Student: Which surface does this nanobody cover on its target, a glucosaminidase domain-containing protein from Holdemania massiliensis?

The target sequence is MTVVELYQPDEPAYTSDMDVSWHEWQPIGKAAGVVPVALLDLAEEYNINPVYAAAVFVLETDWGSSSAWLNNHNPAGIRCGDRYCKYGTATDGLRRMMEIMADYYTNGLTTVAQQRSLWSETEDTEQIVQLMIQLAEGK

The starting binder is QVQLVESGGGLVQPGGSLRLSCAASRSDGYLPGVGWYRQAPGKERESVASHFFGGSTYYADSVKGRFTISRDNAKNTVYLQMNSLKPEDTAVYYCTTYGPSGAPLSWGQGTQVTVSS

Predicted starting complex, target first:
């Protein structure tokens, strides 16, 4: 079975105790220099699929280059009125992103497609899935 | 897909009050952020009140102190309490949902509010 066969729009956004492979995933290749280690620790803390969390980070921050991430510690691009929310540390902003994903799955949005349908004004589920595949393959 | 249905509009005298309601039509209609916009004839749709994901609340200056947004999560219903209504509040009022970015994701069909002597 290939990584492509594992990732579909219905992929769980949260971790299962039965899915050991997700606990072992670490970014490699291009992603290893971009995805913060704190993100993976927080994904485990909040029971978020770490490949999904990394894909969202990469998409929302344009591979770590966005001003909301670099200047505001705001990887999810969360709005506070007319401006991006600003967080005290990178870990604070990453925690807020994980809290949103956890809030979503506790309210029944348990798959990638379900969460992305209520995340941005553009439909980006397939982009997230392709990023998950890319990240899992180390590319 | 979330479908939103507004209600509670009508004709009211200046100084009066109305409460608008907005219900999600899906049984599992989780609404992360919510808000109200309005559009008067010949004008652009404008934000009136929002309860953003993350808890921040916005009111347009023209309604601040007179309008209150609230929600009942158990019923997936959003409310706009409108007090001390003025003729310039006359518009079609639309409810919307927001994701984390604060951009509207979905709209209702609107409910007419007319403030006239």
């Amino acid at each position: 079975m290939t990584v492509v066969e594992l990732y579909q729009p219905d992929e769980p956004a949260y971790t299962s105790d039965m899915d050991v492979s997700w606990h072992e995933w670490q970014p490699i290749g291009k992603a290893a220099g971009v995805v913060p280690v704190a993100l993976l620790d927080l994904a485990e803390e909040y029971n978020i699929n770490p490949v999904y969390a990394a894909a969202v980070f990469v998409l929302e921050t344009d591979w770590g280059s966005s001003s909301a991430w670099l200047n505001n510690h705001n990887p999810a691009g969360i709005r506070c009125g007319d401006r991006y929310c600003k967080y005290g540390t990178a870990t604070d902003g990453l925690r807020r992103m994980m809290e949103i994903m956890a809030d979503y799955y506790t309210n029944g949005l348990t798959t990638v497609a379900q969460q992305r349908s209520l995340w941005s004004e553009t439909e980006d589920t397939e982009q997230i899935v392709q990023l998950m595949i890319q990240l899992a393959e180390g590319k | 897909q979330v479908q939103l249905v507004e209600s509670g509009g009508g004709l009211v005298q200046p100084g009066g009050s109305l409460r608008l309601s907005c219900a999600a039509s899906r049984s599992d209609g989780y609404l992360p952020g919510v808000g109200w916009y309005r559009q008067a004839p010949g004008k652009e749709r404008e934000s009136v009140a929002s309860h953003f994901f993350g808890g921040s609340t916005y009111y347009a200056d023209s309604v601040k102190g007179r309008f209150t947004i609230s929600r009942d999560n158990a019923k997936n219903t959003v409310y706009l309490q409108m007090n001390s209504l003025k003729p310039e509040d006359t518009a079609v009022y639309y409810c919307t949902t927001y994701g984390p970015s604060g951009a509207p994701l979905s709209w209702g069909q609107g409910t007419q509010v007319t403030v006239s002597s």

Tutor: Numbering sequentially along each chain, it covers helical residues including I100, Y104, L118 and W119, flanked by loops bearing R79, G81, S120 and E121. All structures and outcomes here come from computational prediction, not measurement. Each step is compared with the reference, the best design so far.

Student: Would you expect P100→Y/G102→H, in the binder's CDR3, to destabilise the complex?

Tutor: Yes, it is likely greatly destabilised. Binder P100 rests against target I100 and W119 and shares a backbone hydrogen bond with R79, which binder G102 grazes. The variant cannot be placed reliably; two bulky rings may crowd this turn.

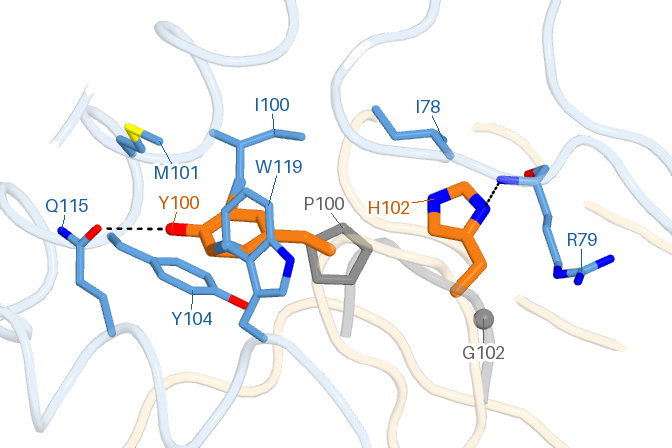
P100→Y/G102→H near target R79, I100 and W119, with old side chains gray, new ones orange and target residues blue. Each close-up shows one of several predicted models, with close polar atoms joined by dashes; a bond that most other predictions lack is treated as absent in the text.

Student: Does P104→A/L105→Q, further along CDR3, reduce the binder's hold?

Tutor: Yes, the predicted hold is reduced. Binder P104 brushes target E121, while L105 lies against L118, S120 and E121. The new pose is uncertain, but polar glutamine may replace leucine poorly, and alanine may loosen the loop.

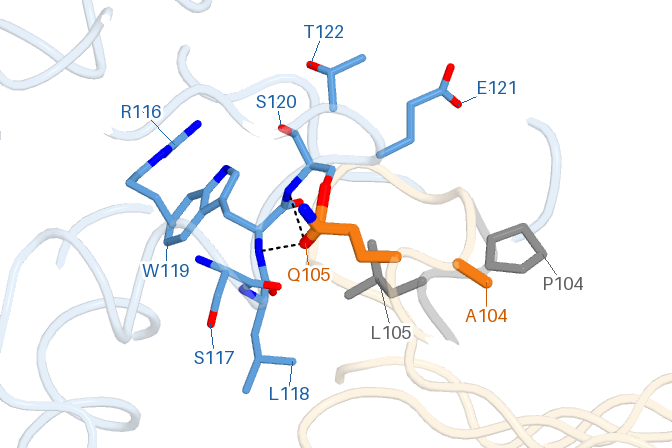
P104→A/L105→Q near target L118, S120 and E121.

Student: Does Y30→R/A103→F cost us anything?

Tutor: Yes, much predicted binding is lost. Binder Y30, in CDR1, hydrogen-bonds to target D103 and covers Y104, N107 and L109; A103, in CDR3, meets target E121. No dependable pose emerges. Arginine lacks the flat ring, and phenylalanine may be too large.

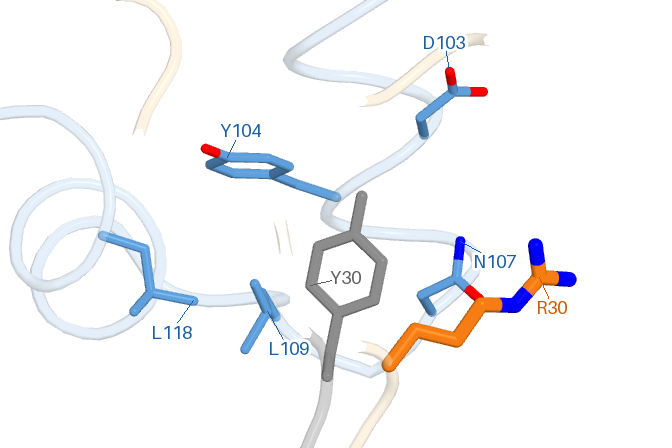
Y30→R near target D103, Y104, N107 and L109.

Student: Does P32→V/P100→M enhance binding?

Tutor: No, it sharply reduces predicted binding. Binder P32, in CDR1, sits against target Y104 and L118. Both replacements stay hydrophobic, yet the placement becomes unclear, perhaps because two loops lose a stiffening proline.

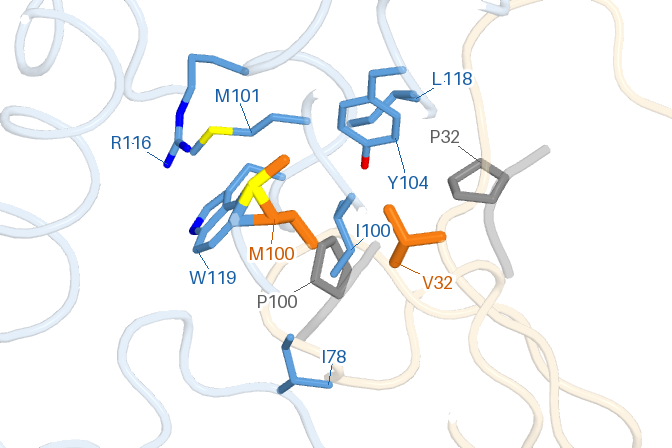
P32→V/P100→M near target I100, Y104, L118 and W119.

Student: If we swap in G99→S/P100→L, does the binder hold on differently?

Tutor: Yes, its modelled hold is far weaker. Binder G99, in CDR3, skims target Y104, L118 and W119. Replacing adjacent glycine and proline could reshape the turn, though there is no trustworthy pose to inspect.

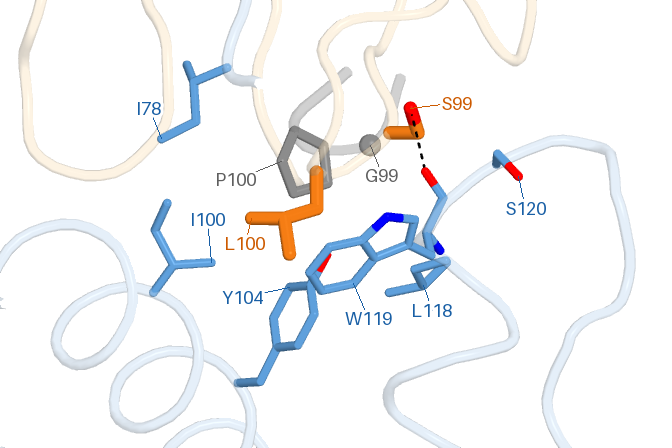
G99→S/P100→L near target I100, Y104, L118 and W119.

Student: How would you describe the impact of Y30→H/L105→Y?

Tutor: Negative, most likely. The new contacts are unresolved. Histidine may cover less of target Y104 and L109, and tyrosine may fit awkwardly beside target L118.

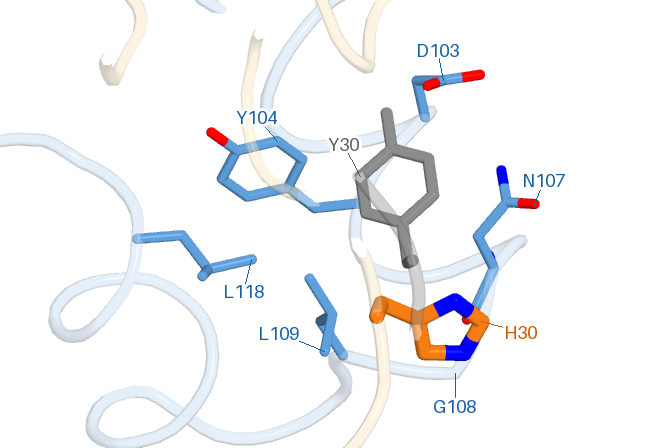
Y30→H near target D103, Y104, N107 and L109.

Student: Would you expect G54→R/P100→H to destabilise the complex?

Tutor: Yes, probably severely, with no settled pose. Binder G54, in CDR2, lies just within reach of target R96, so arginine could bring repulsion. Histidine may also disturb the fit against target W119.

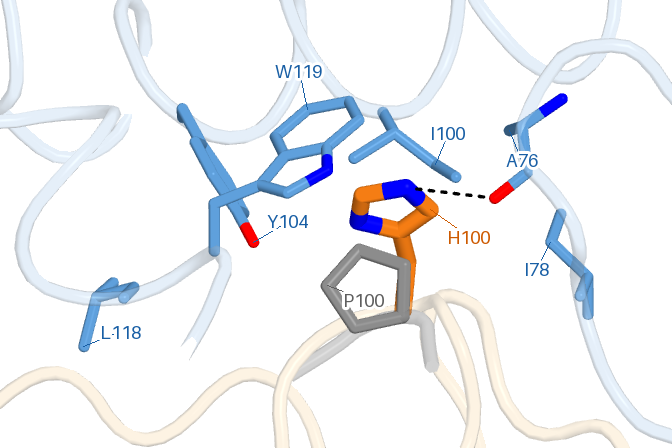
P100→H near target I78, I100 and W119.

Student: Does P100→N/S101→V reduce the hold?

Tutor: No, the predicted hold is about the same, so the reference stays. Binder N100 keeps the backbone bond to target R79 and contact with I100. Binder S101 only skirts target G77, R79 and W119, whereas valine nestles against I78, W119 and S120. The pose shifts, and binder F53 leaves target I100 and Y104, so gains and losses may cancel.

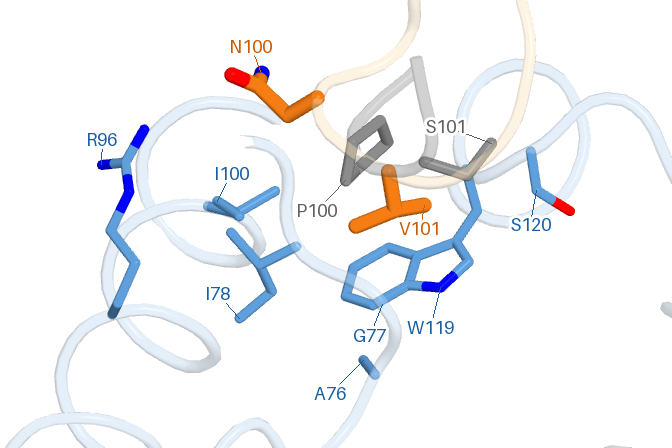
P100→N/S101→V near target I78, I100, W119 and S120.

Student: Does F52→L/S101→R cost us anything?

Tutor: No, it gains predicted binding and becomes the reference. In CDR2, binder position 52 moves its contact from target G81 to R79. Binder R101 forms salt bridges with target E60 and D124 and a hydrogen bond to S120, although it approaches positively charged R116. Either change could be responsible.

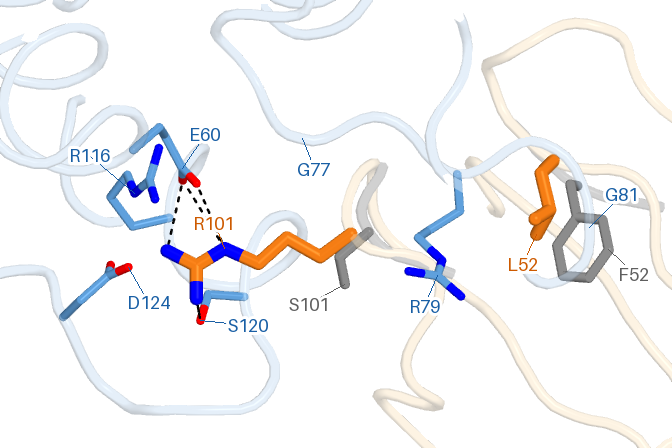
F52→L/S101→R near target E60, R79, R116, S120 and D124.

Student: Does F53→V/R101→S enhance binding?

Tutor: Yes, it enhances predicted binding, and both changes carry forward. Binder V53, in CDR2, keeps phenylalanine's backbone hydrogen bond to target R96 and contact with I100, but loses Y104. The restored S101 touches target S120 and hydrogen-bonds to E121. The salt bridges are evidently dispensable; escaping target R116 may help, but the contacts don't settle it.

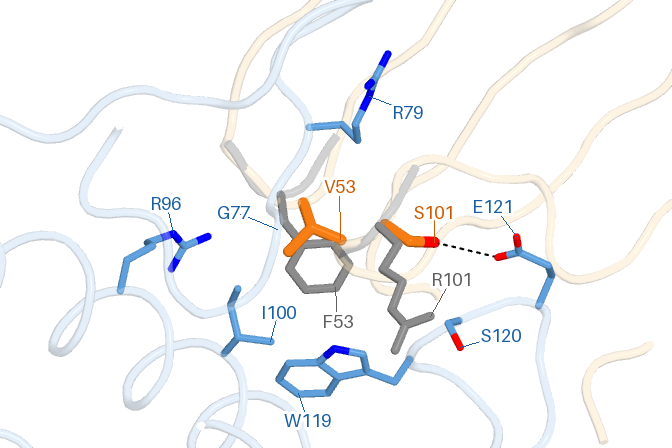
F53→V/R101→S near target R96, I100, S120 and E121.

Student: If we swap in Y30→I/Y58→E, does the hold differ?

Tutor: Yes, it is predicted to weaken. Binder I30 hardly reaches target N107, abandoning tyrosine's contacts with Y104 and L109. In CDR2, E58 keeps a hydrogen bond to the target's G81 backbone but loses the ring's packing on C80 and G81. Binder P32 also leaves target L118. The missing aromatic cover plausibly outweighs new contacts elsewhere.

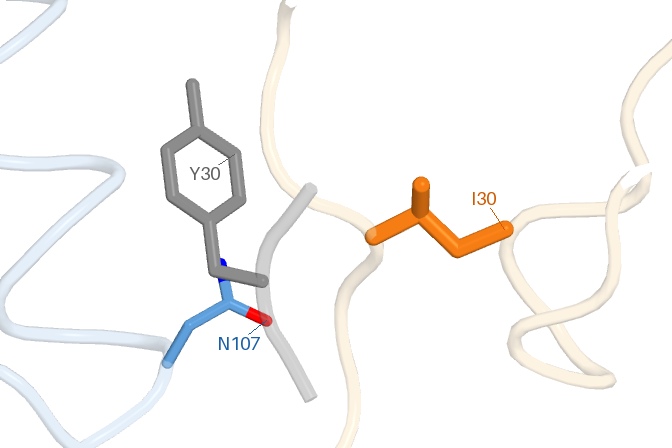
Y30→I near target N107, with the old binder laid onto the new pose.

Student: What is the impact of P32→I/G102→S?

Tutor: Strongly negative, most likely, leaving the pose in doubt. Isoleucine may not reproduce proline's compact fit against target Y104 and L118, and the turn beside target R79 may need glycine's flexibility.

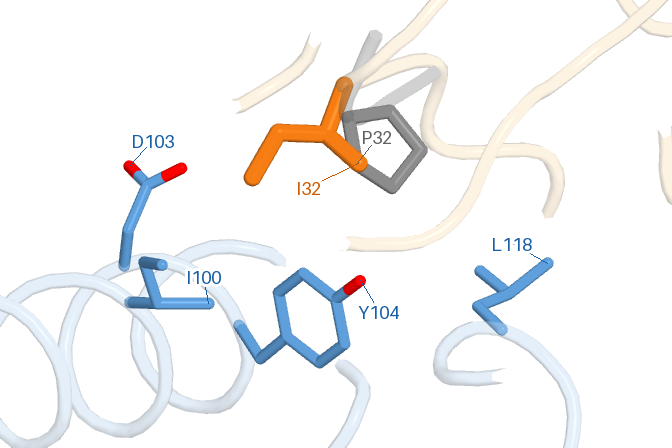
P32→I near target Y104 and L118.

Student: Would you expect S101→P/L105→P to destabilise the complex?

Tutor: Yes, probably by a wide margin. Proline lacks the hydroxyl that binder S101 offers target E121, and L105's reach towards target L118. Two more prolines could also distort CDR3, though no convincing pose shows this.

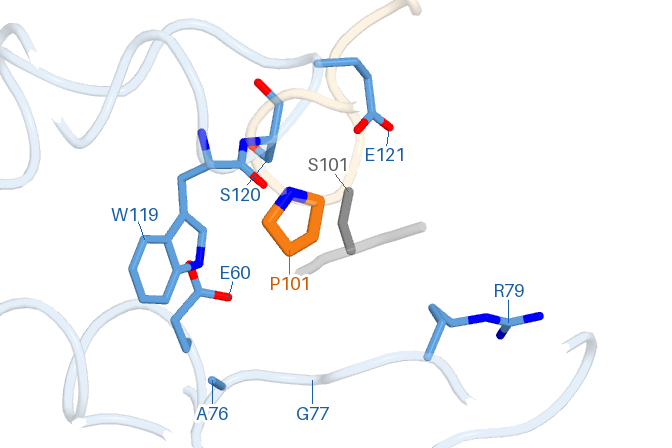
S101→P near target S120 and E121, with the variant laid onto the earlier design's pose.

Student: Does L52→Y/Y58→E reduce the hold?

Tutor: No, the predicted hold becomes firmer, giving a new reference. Binder L52 now touches target C80, whereas tyrosine lies against R79 and hydrogen-bonds to it; an aromatic ring with a hydroxyl suits arginine. Binder E58 keeps only its packing on target G81, while binder S56 picks up a bond to that backbone. Y58→E also appears in a weaker variant, so its own contribution is unclear.

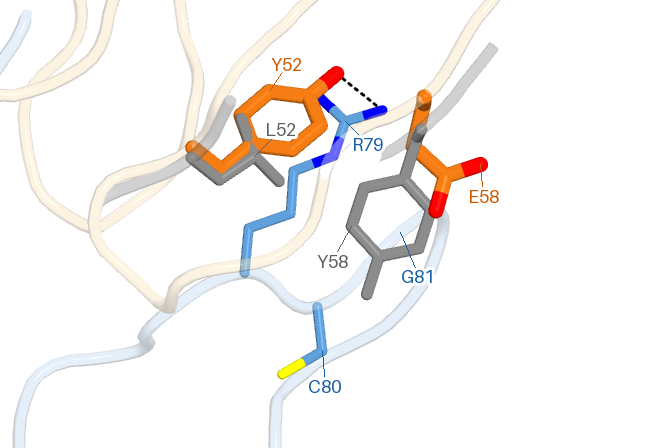
L52→Y/Y58→E near target R79, C80 and G81.

Student: Does P100→D/G102→A cost us anything?

Tutor: Yes, predicted binding falls steeply, with no reliable placement. In the reference, binder P100 contacts target I78 and W119, and both P100 and G102 bond to R79 through their backbones. Aspartate would put charge against hydrophobic groups, and alanine may strain the turn.

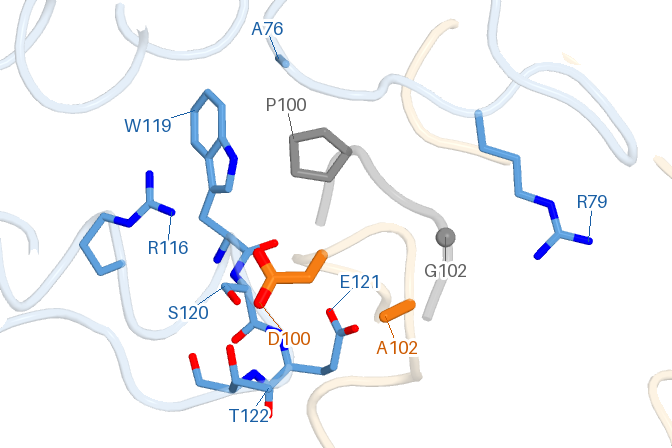
P100→D/G102→A near target R79 and W119, with the variant laid onto the earlier design's pose.

Student: Does G99→V/P100→M enhance binding?

Tutor: No, it reduces predicted binding. Binder V99 presses against target L118, W119, S120 and E121. M100 keeps proline's contacts, adding target A76, I100 and a backbone bond to W119. However, binder L105 loses target L118 and S120, and V53 cedes its bond with target R96 to G54. The added bulk may displace useful contacts.

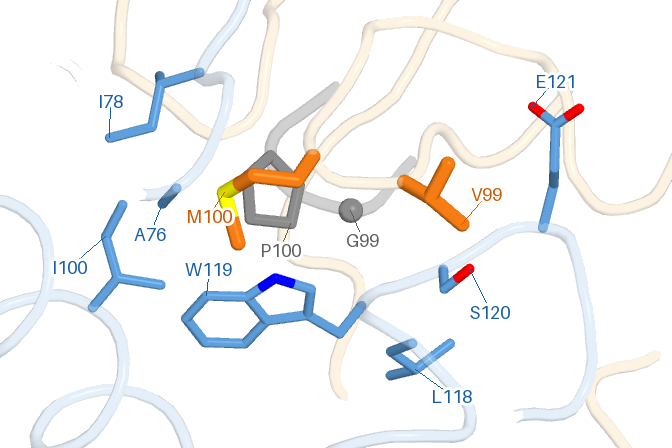
G99→V/P100→M near target I78, I100, L118 and W119.

Student: Which design comes out best overall?

Tutor: The one carrying F52→Y/F53→V/Y58→E, predicted to bind far better than the start, with a confidently modelled interface.

Its sequence is QVQLVESGGGLVQPGGSLRLSCAASRSDGYLPGVGWYRQAPGKERESVASHYVGGSTEYADSVKGRFTISRDNAKNTVYLQMNSLKPEDTAVYYCTTYGPSGAPLSWGQGTQVTVSS

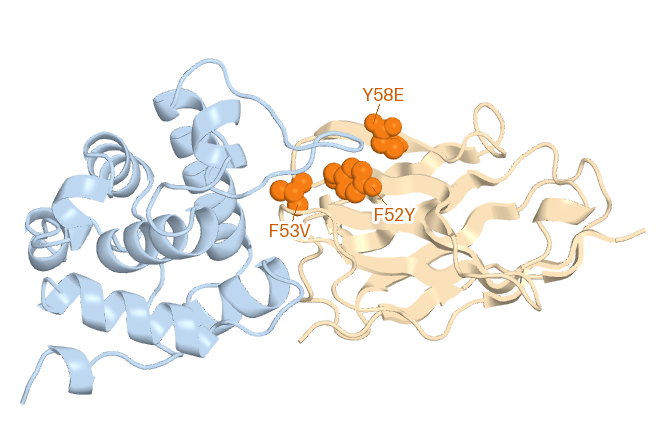
The whole final complex, with the target pale blue, the binder pale orange and side chains differing from the start as orange spheres.

Student: So what does this target want from a binder?

Tutor: With changes always paired, single positions are inferences. The predictions favor binder tyrosine at 30 and proline at 32 over target Y104, and leucine at 105 against target L118. In CDR2, they favor tyrosine at 52 beside target R79, compact valine at 53 against I100, and serine at 56 and glutamate at 58 by G81.

In CDR3, they favor glycines at 99 and 102 around proline at 100 and a small serine at 101, presenting backbone to target R79. Asparagine at 100 is tolerated alongside valine at 101. They argue against bulk or negative charge at 100, any replacement of those glycines, and giving up binder Y30, P32 or L105.